# Editing a minibinder against a bacterial leucine/isoleucine/valine transporter subunit

The starting design was a 72-residue minibinder that laid its first strand and second helix against the target, the ATP-binding subunit of a bacterial leucine/isoleucine/valine ABC transporter.

Target sequence: MFLLETRDLSVSYNEVPALRKVSIKAAKGEVISVLGPNGAGKTTLLKSISGLVPSEPGSKVFLNGEEIQNLAPHKITRLGVIHVPEGRQVFAELTVQENLEVAATRIGLAKARPNIERVYELFSELKPRKGQMAGTLSGGEQQMLAIGRAIVSEPLIMMIDEPSMGLAPVIVKRIFETLKKFVKDAGLTMLIVEQNAKLSLPMSDRVYIVSQGQIKLEGSVEEVKSDERIREMYFGGK

Starting binder: MVVEIEIDEDGNVRVVPEEDPDKPWADEDVVMEILKKHGLTQLDEEEYTMPLKGSGEMIRDLLKARREKEAQ

Here is the predicted structure of the unmutated complex.
């Protein structure tokens, strides 16, 4: 039933808990917002699913019903769990085109070409810059490229860590509009980590609110928006 | 041979060569010569690494090898 599920996922750094028995689930084609303040555990959640940090004994992570919590990160990526980390990670010494070609390493270039063209359609700002070194792009263009690299890799599930960070509002709006279109067109399952609910909730089906390494609330976006107490507590009395 | 290239959490490049008899995009000896030429460190039996800074020529060599194999 669920494409991705964590069960009692716990993570500590030097015996300091970062996640405390976190259980989340995502069905195929669902877009999930993961909201909370800095230090709440949002990044650790994505890193533990991606295999970048070890989880404590008893933790389970399932992809299509198969346990993945003990796999190396590259094996998890090969299964289609694609993690776009904070920080706009691009190969600065490669061109835009080369960055996209690297992301298609497990498929041949002939199969990668339609995916790369799709990225240029989704992020038209990148198309005139195909031959430009990625390190010379603006921060917004680098974020577009980082997301484009994820799109090219044909994700089964995409997990994006705070795509808005450090970007001007117009660029942020552009990125979220593009993500919404891509997810809808591809039927893609997505986890979006954000601090500002106004950015991610409009494209999301369900939300998890994380605080102090724990899930404090879960529900559909409609349920969360219709509950006046929750709206005032987490969204500032819209 | 299939070669996965990723940026890791520490800002390094990880290269994971893996045999794929159905979809080889470069011969193993070509890939390994490129890794040796650029001085990548072997982390374990599967993974190689180098700093992200200075990795561009290595990655371009791998991409060139892939294109040449696919052209055959």
């Amino acid at each position: 039933m669920f494409l991705l599920e964590t069960r009692d996922l716990s993570v500590s750094y030097n015996e300091v808990p970062a996640l405390r028995k976190v259980s989340i689930k995502a069905a195929k084609g669902e877009v999930i917002s993961v909201l909370g303040p800095n230090g709440a555990g949002k990044t650790t959640l994505l890193k533990s699913i991606s295999g970048l940090v070890p989880s404590e004994p008893g933790s389970k992570v399932f992809l299509n019903g198969e346990e993945i919590q003990n796999l190396a990160p590259h094996k998890i990526t090969r299964l289609g769990v694609i993690h776009v980390p904070e920080g706009r990670q691009v190969f600065a010494e490669l061109t835009v085109q080369e960055n996209l070609e690297v992301a298609a390493t497990r498929i041949g270039l002939a199969k990668a070409r339609p995916n790369i063209e799709r990225v240029y359609e989704l992020f038209s700002e990148l198309k005139p810059r195909k031959g430009q070194m990625a390190g010379t792009l603006s921060g917004g263009e680098q974020q577009m490229l980082a997301i484009g690299r994820a799109i090219v890799s044909e994700p089964l599930i995409m997990m994006i860590d705070e795509p808005s960070m450090g970007l001007a509002p117009v660029i942020v709006k552009r990125i979220f509009e593009t993500l919404k279109k891509f997810v809808k067109d591809a039927g893609l399952t997505m986890l979006i980590v954000e601090q500002n609910a106004k950015l991610s909730l409009p494209m999301s089906d369900r939300v998890y609110i994380v605080s102090q390494g724990q899930i404090k609330l879960e529900g559909s976006v409609e349920e969360v928006k219709s509950d006046e107490r929750i709206r005032e507590m987490y969204f500032g009395g819209k | 041979m299939v070669v996965e290239i990723e940026i890791d959490e520490d800002g390094n490049v990880r290269v994971v060569p893996e045999e794929d008899p159905d979809k080889p995009w470069a011969d193993e000896d070509v890939v390994m010569e490129i890794l040796k030429k650029h001085g990548l460190t072997q982390l374990d039996e599967e993974e190689y690494t180098m700093p992200l800074k200075g990795s561009g020529e290595m990655i371009r060599d791998l991409l060139k090898a892939r294109r040449e194999k696919e052209a055959q």

Binder I5, I7, V13, L52 and I59 gathered around target F91. The second helix ran from target E93 past E98 and E101 to L109, while binder E18, E46 and E47 faced a patch around target H74 and R78.

All structures and binding outcomes here were computed, not measured. Each variant was compared with the template, meaning the best design up to that point, and edits always refer to binder positions.

## R60I

Binder R60, on the second helix, made a salt bridge with target E98, hydrogen-bonded to the E93 backbone and lay against L94. With R60I, the binder was predicted to hold the target less firmly, and the edit was dropped. Isoleucine kept only the L94 contact, suggesting that arginine's reach and polar tip mattered here.

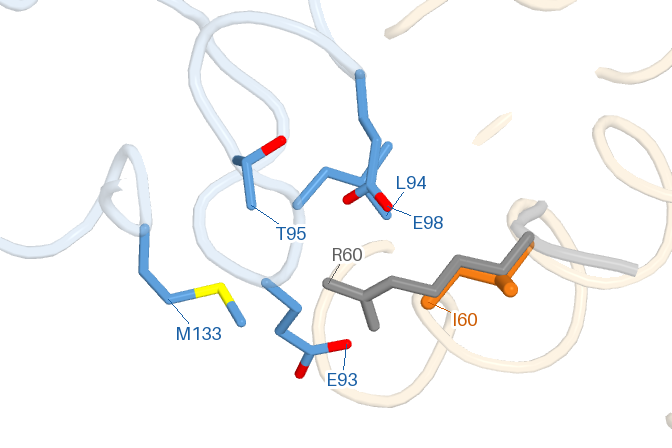
R60I near target E93, L94 and E98, with the old side chain in gray, the new one in orange and target residues in blue. Dashes in these pictures mark polar contacts in a single prediction; the discussion ignores those that don't recur across predictions.

## E4Q

On the first strand, binder E4 only grazed target H74, R78, T105 and R106. The modelled outcome of E4Q was a gain in binding, so it joined the template. Glutamine settled against target H74 and hydrogen-bonded to its backbone, although binder V2 left target R106. The closer fit to H74 probably explained the gain.

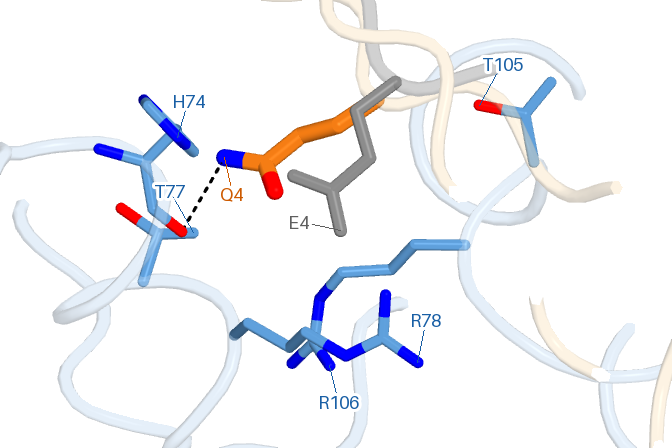
E4Q among target H74, T77, R78, T105 and R106.

## S55N

Binder S55, at the start of the second helix, hydrogen-bonded through its backbone to target E93. As a variant of the template, S55N was predicted to be a far weaker binder, and serine stayed. That bond disappeared, as did more distant contacts, including the bond from binder V3 to target T105. The larger side chain may have disturbed the helix tip enough to shift the whole binder.

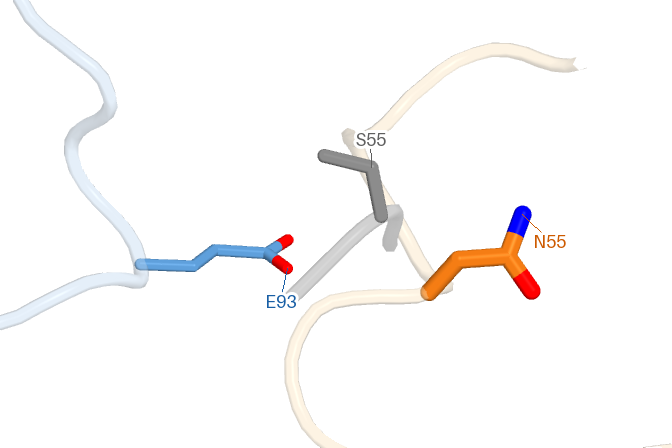
S55N beside target E93.

## R14M

Binder R14, on the second strand, had only glancing contact with target L52, P73 and H74. In predicted binding, R14M left the binder on par with the template and was not kept. Methionine found no lasting partner, so this position seemed to contribute little.

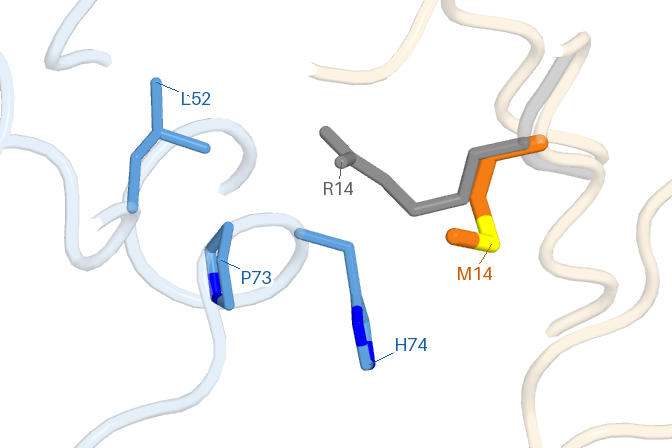
R14M near target L52, P73 and H74.

## R66Q

Late in the second helix, binder R66 hydrogen-bonded to the backbone of target I107 and rested on L109. If tested, R66Q was expected to come out ahead of the template, and it was carried forward. Glutamine lay against target A104 and T105 and bonded to their backbones, while binder W25 picked up target I107 and G108. A shorter side chain apparently fitted this corner better.

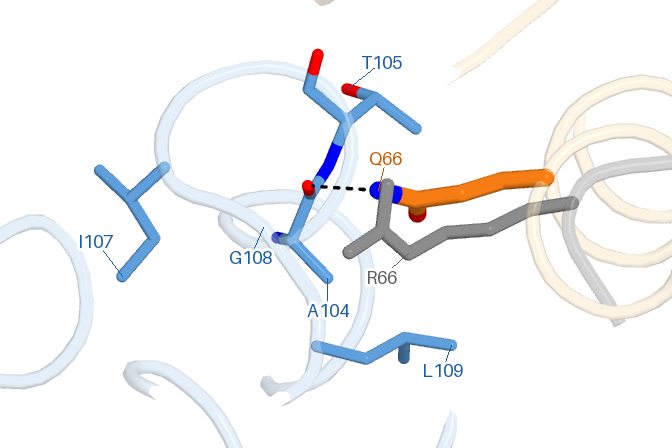
R66Q with target A104, T105, I107, G108 and L109.

## R60Y

Binder R60 still engaged target E93, L94 and E98. With R60Y, the binder was computed to hold the target far less firmly, so arginine remained. The variant could not be placed reliably, leaving no contacts to interpret. Like isoleucine, tyrosine lacks a positive charge for target E98, and its rigid ring may also have crowded the site.

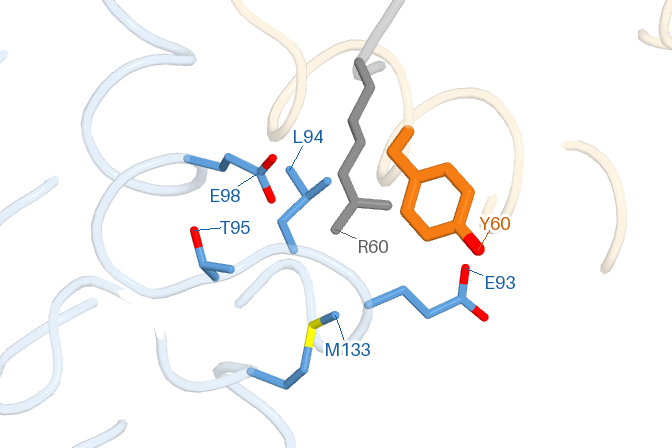
R60Y laid onto the template's pose, near target E93, L94 and E98.

## W25F

Binder W25 leaned from a loop onto target R106, I107 and G108. The predicted result of W25F was a gain in binding, and it became part of the template. Phenylalanine kept the same partners, while binder Q4 reached target R78 and binder E70 reached target G108. The smaller ring perhaps let the surrounding surfaces sit closer.

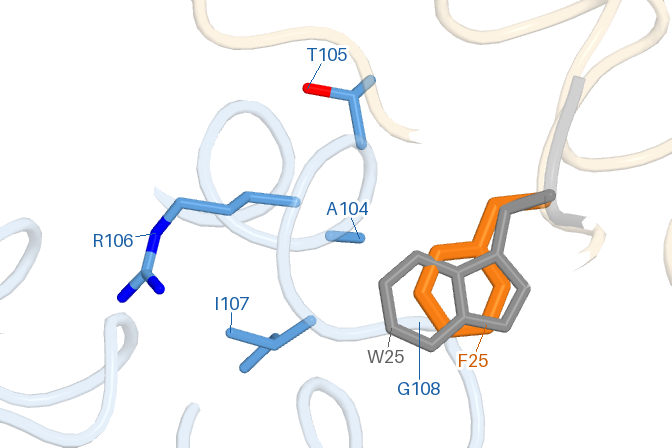
W25F beside the target stretch from A104 to G108.

## V3I+E6Y+K23N

Binder V3 bonded through its backbone to target T105, binder E6 brushed target T77 and F91, and binder K23 sat near the similarly charged target R78. V3I+E6Y+K23N was modelled as about as effective a binder as the template, which stayed unchanged.

I3 added a backbone bond to target R106, N23 removed the charge repulsion, and Y6 hardly met the target. Packing lost elsewhere, including binder I7 on target V90, may have offset any benefit.

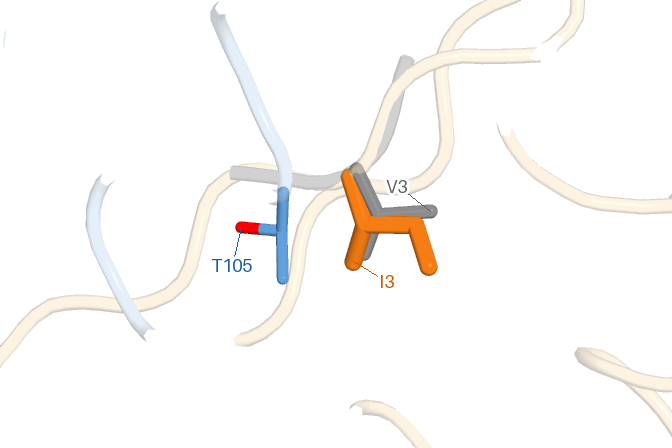
V3I beside target T105.

## Q4L+I7K+I59Q

Binder Q4 bonded to the backbones of target H74 and R78. Binder I7 covered target Q89, V90 and F91, and binder I59 touched target F91 and L94. In predicted binding, Q4L+I7K+I59Q made the binder far inferior to the template and was discarded.

No dependable arrangement of the complex emerged. Burying charged or polar groups is costly, so placing them beside target F91 was a plausible cause, though the edits' effects could not be separated.

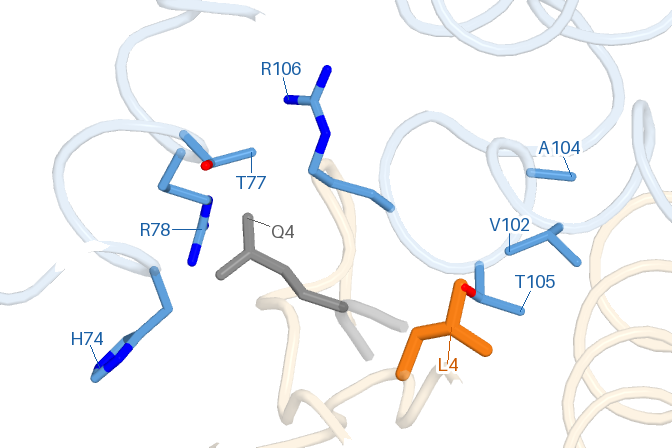
Q4L laid onto the template's pose, among target residues including H74, R78 and R106.

## K23H+Q66A+E70R

Binder K23 lay near target R78, binder Q66 held target A104 and T105, and binder E70 rested on target G108 and L109, bonding to the latter's backbone. In a test, K23H+Q66A+E70R would be expected to fall behind the template, and it was set aside.

Alanine lost glutamine's contacts, H23 scarcely reached the target, and R70 touched target A110 but approached the positive R113. Either the gap at position 66 or the new repulsion could have been responsible.

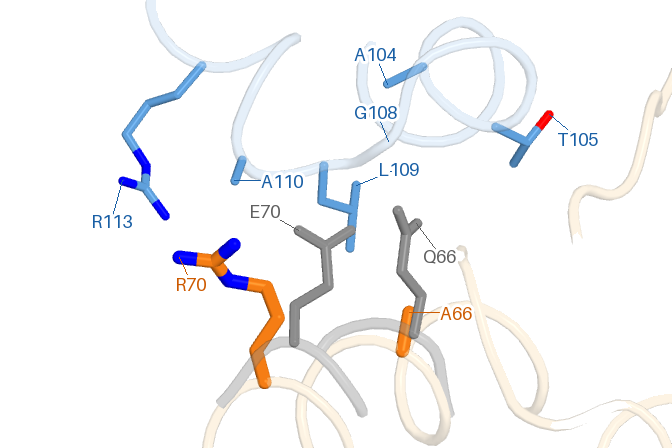
Q66A and E70R near target A104, T105, L109, A110 and R113.

## R67K

Binder R67, on the second helix, formed a salt bridge with target E101 and touched L109. With R67K, the binder was predicted to hold the target just as firmly, and the template stood. Lysine preserved both interactions, so either long, positive side chain seemed to serve.

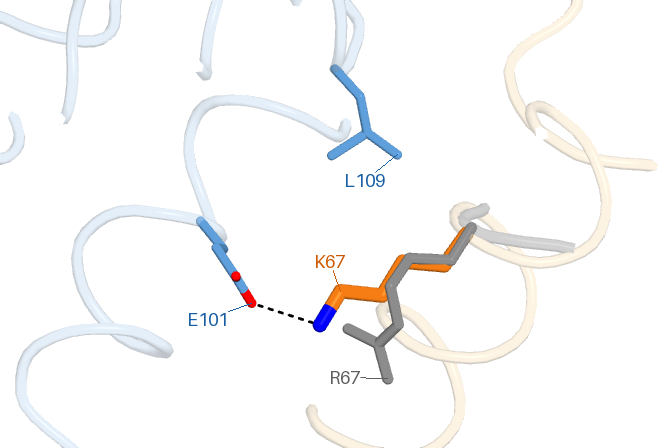
R67K with target E101 and L109.

## D20W

Binder D20 made a salt bridge from a loop to target R78. The computed outcome of D20W was a loss of binding, so aspartate was retained. Tryptophan lay against R78 without pairing with its charge, and binder V2 and Q4 lost contact with that arginine. Bulk was apparently a poor substitute for the salt bridge.

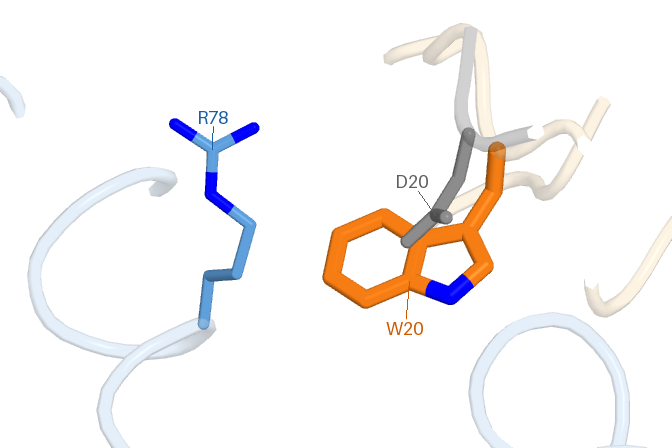
D20W beside target R78.

## E46R

Binder loop residue E46 hydrogen-bonded to target H74 and paired with K75. E46R was predicted to be an equally effective binder and was not adopted. Arginine made no persistent contact, which suggested that the original interactions were worth little, perhaps because water competed for them.

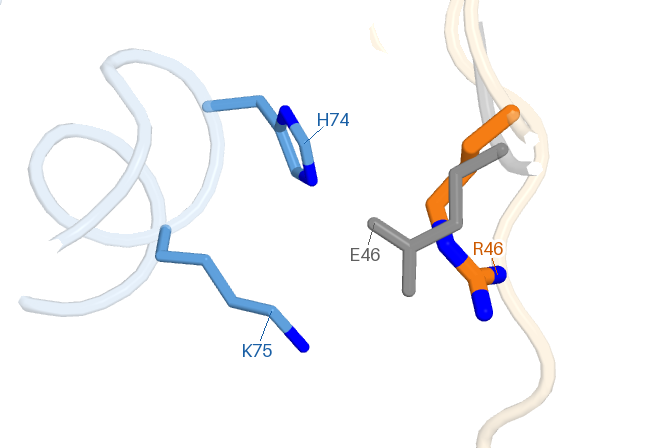
E46R near target H74 and K75.

## V3I+A26F+E47T

Binder V3 bonded to target T105, binder A26 sat in a loop without a stable target partner, and binder E47, on the fourth strand, hydrogen-bonded to target H74. In modelled binding, V3I+A26F+E47T made the binder superior to the template, and all three edits were kept.

F26 now rested on target T105, I3 added a backbone bond to target R106, and T47 let go of target H74. The new aromatic contact was a plausible contributor, but neither A26F nor E47T was tried alone.

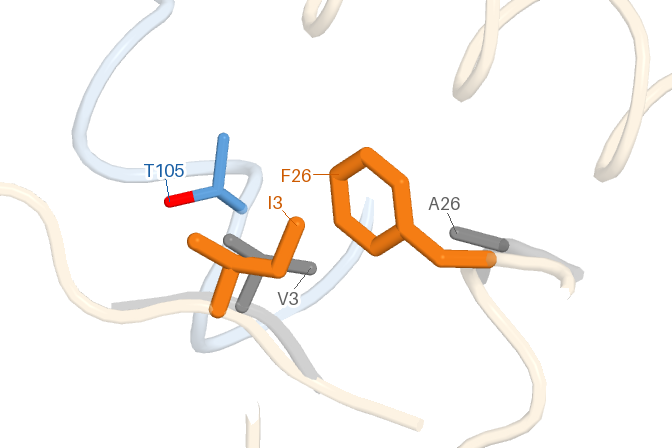
V3I and A26F around target T105.

## Q4D+E6Q+E18D

Binder Q4 touched target H74, T77 and R106 and bonded to the H74 backbone. Binder E6 skimmed target T77, and binder E18, on the second strand, paired with target R78. If tested, Q4D+E6Q+E18D was expected to come out level with the template, so it was not taken up.

D4 kept only its packing on target H74, Q6 changed little, and D18 formed salt bridges with target K75 and R78. Gains and losses may have cancelled, but a neutral residue at position 4 did not appear essential.

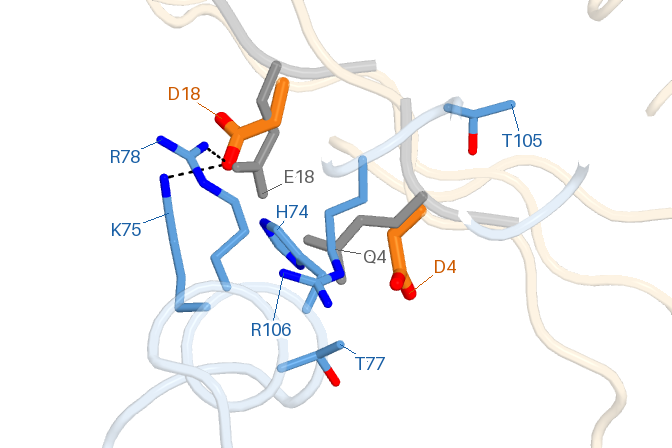
Q4D and E18D near target H74, K75, T77, R78 and R106.

## Q66L

In this template, binder Q66 lay against target A104 and L109 and bonded to the A104 backbone. With Q66L, the modelled binder held the target about as firmly, and glutamine stayed. Leucine kept the packing without the hydrogen bond. Taken with the arginine and alanine variants, this suggested that medium size mattered more here than polarity.

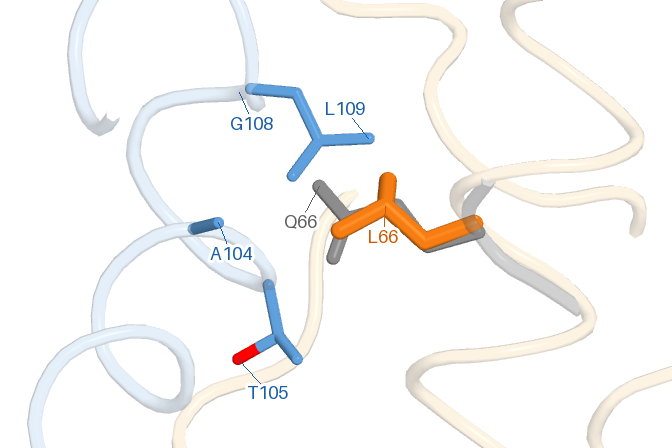
Q66L with target A104, T105, G108 and L109.

## I3V

The backbone of binder I3 bonded to the backbones of target T105 and R106. The predicted outcome of reverting it with I3V was no real change in binding, so isoleucine remained. Only the R106 bond was lost. The earlier three-edit gain therefore probably came from A26F, E47T or both.

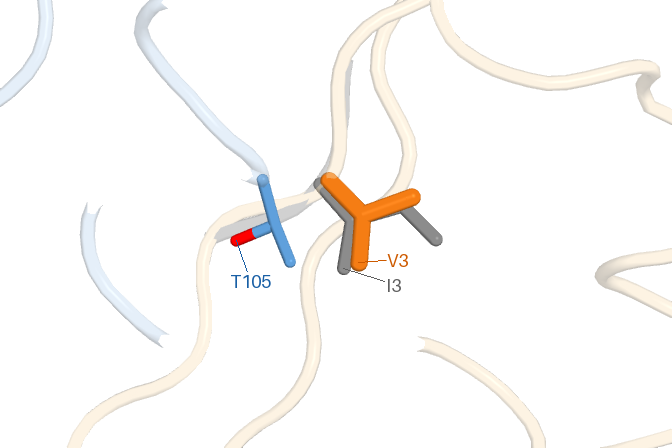
I3V beside target T105.

## The final design and what the predictions favored

The best design carried V3I+E4Q+W25F+A26F+E47T+R66Q. It was predicted to bind far better than the start, with a confidently modelled interface.

Final binder: MVIQIEIDEDGNVRVVPEEDPDKPFFDEDVVMEILKKHGLTQLDEETYTMPLKGSGEMIRDLLKAQREKEAQ

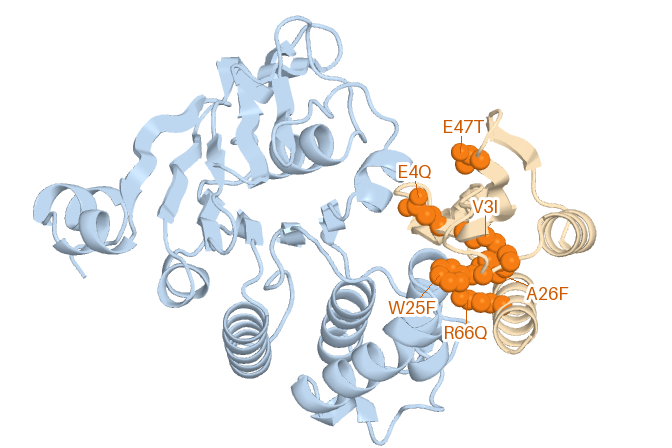
The whole final complex, with the target in pale blue, the binder in pale orange and side chains that differ from the start as orange spheres.

The predictions favored a hydrophobic cluster around target F91, supplied by binder I5, I7, L52 and I59. Beside it, the backbone of binder G54, S55 and G56 held target E93, and binder R60 supplied a long, positive side chain for target E98.

Along target A104 to L109, they favored backbone pairing from binder position 3 (valine or isoleucine), phenylalanine over tryptophan at 25, a medium-sized glutamine or leucine at 66, and possibly an aromatic ring at 26. Near target H74 and R78, the preferred designs had a side chain packed against H74 at binder position 4 and acidic residues at 18 and 20. Binder positions 14, 46 and 67 tolerated the replacements tried.

The changes to avoid, by these predictions, were hydrophobic or aromatic replacements for binder R60, asparagine at 55 and tryptophan at 20. Less certainly, since they appeared only in combinations, the predictions also disfavored polar side chains in the cluster around target F91, alanine at binder position 66 and a positive charge facing target R113.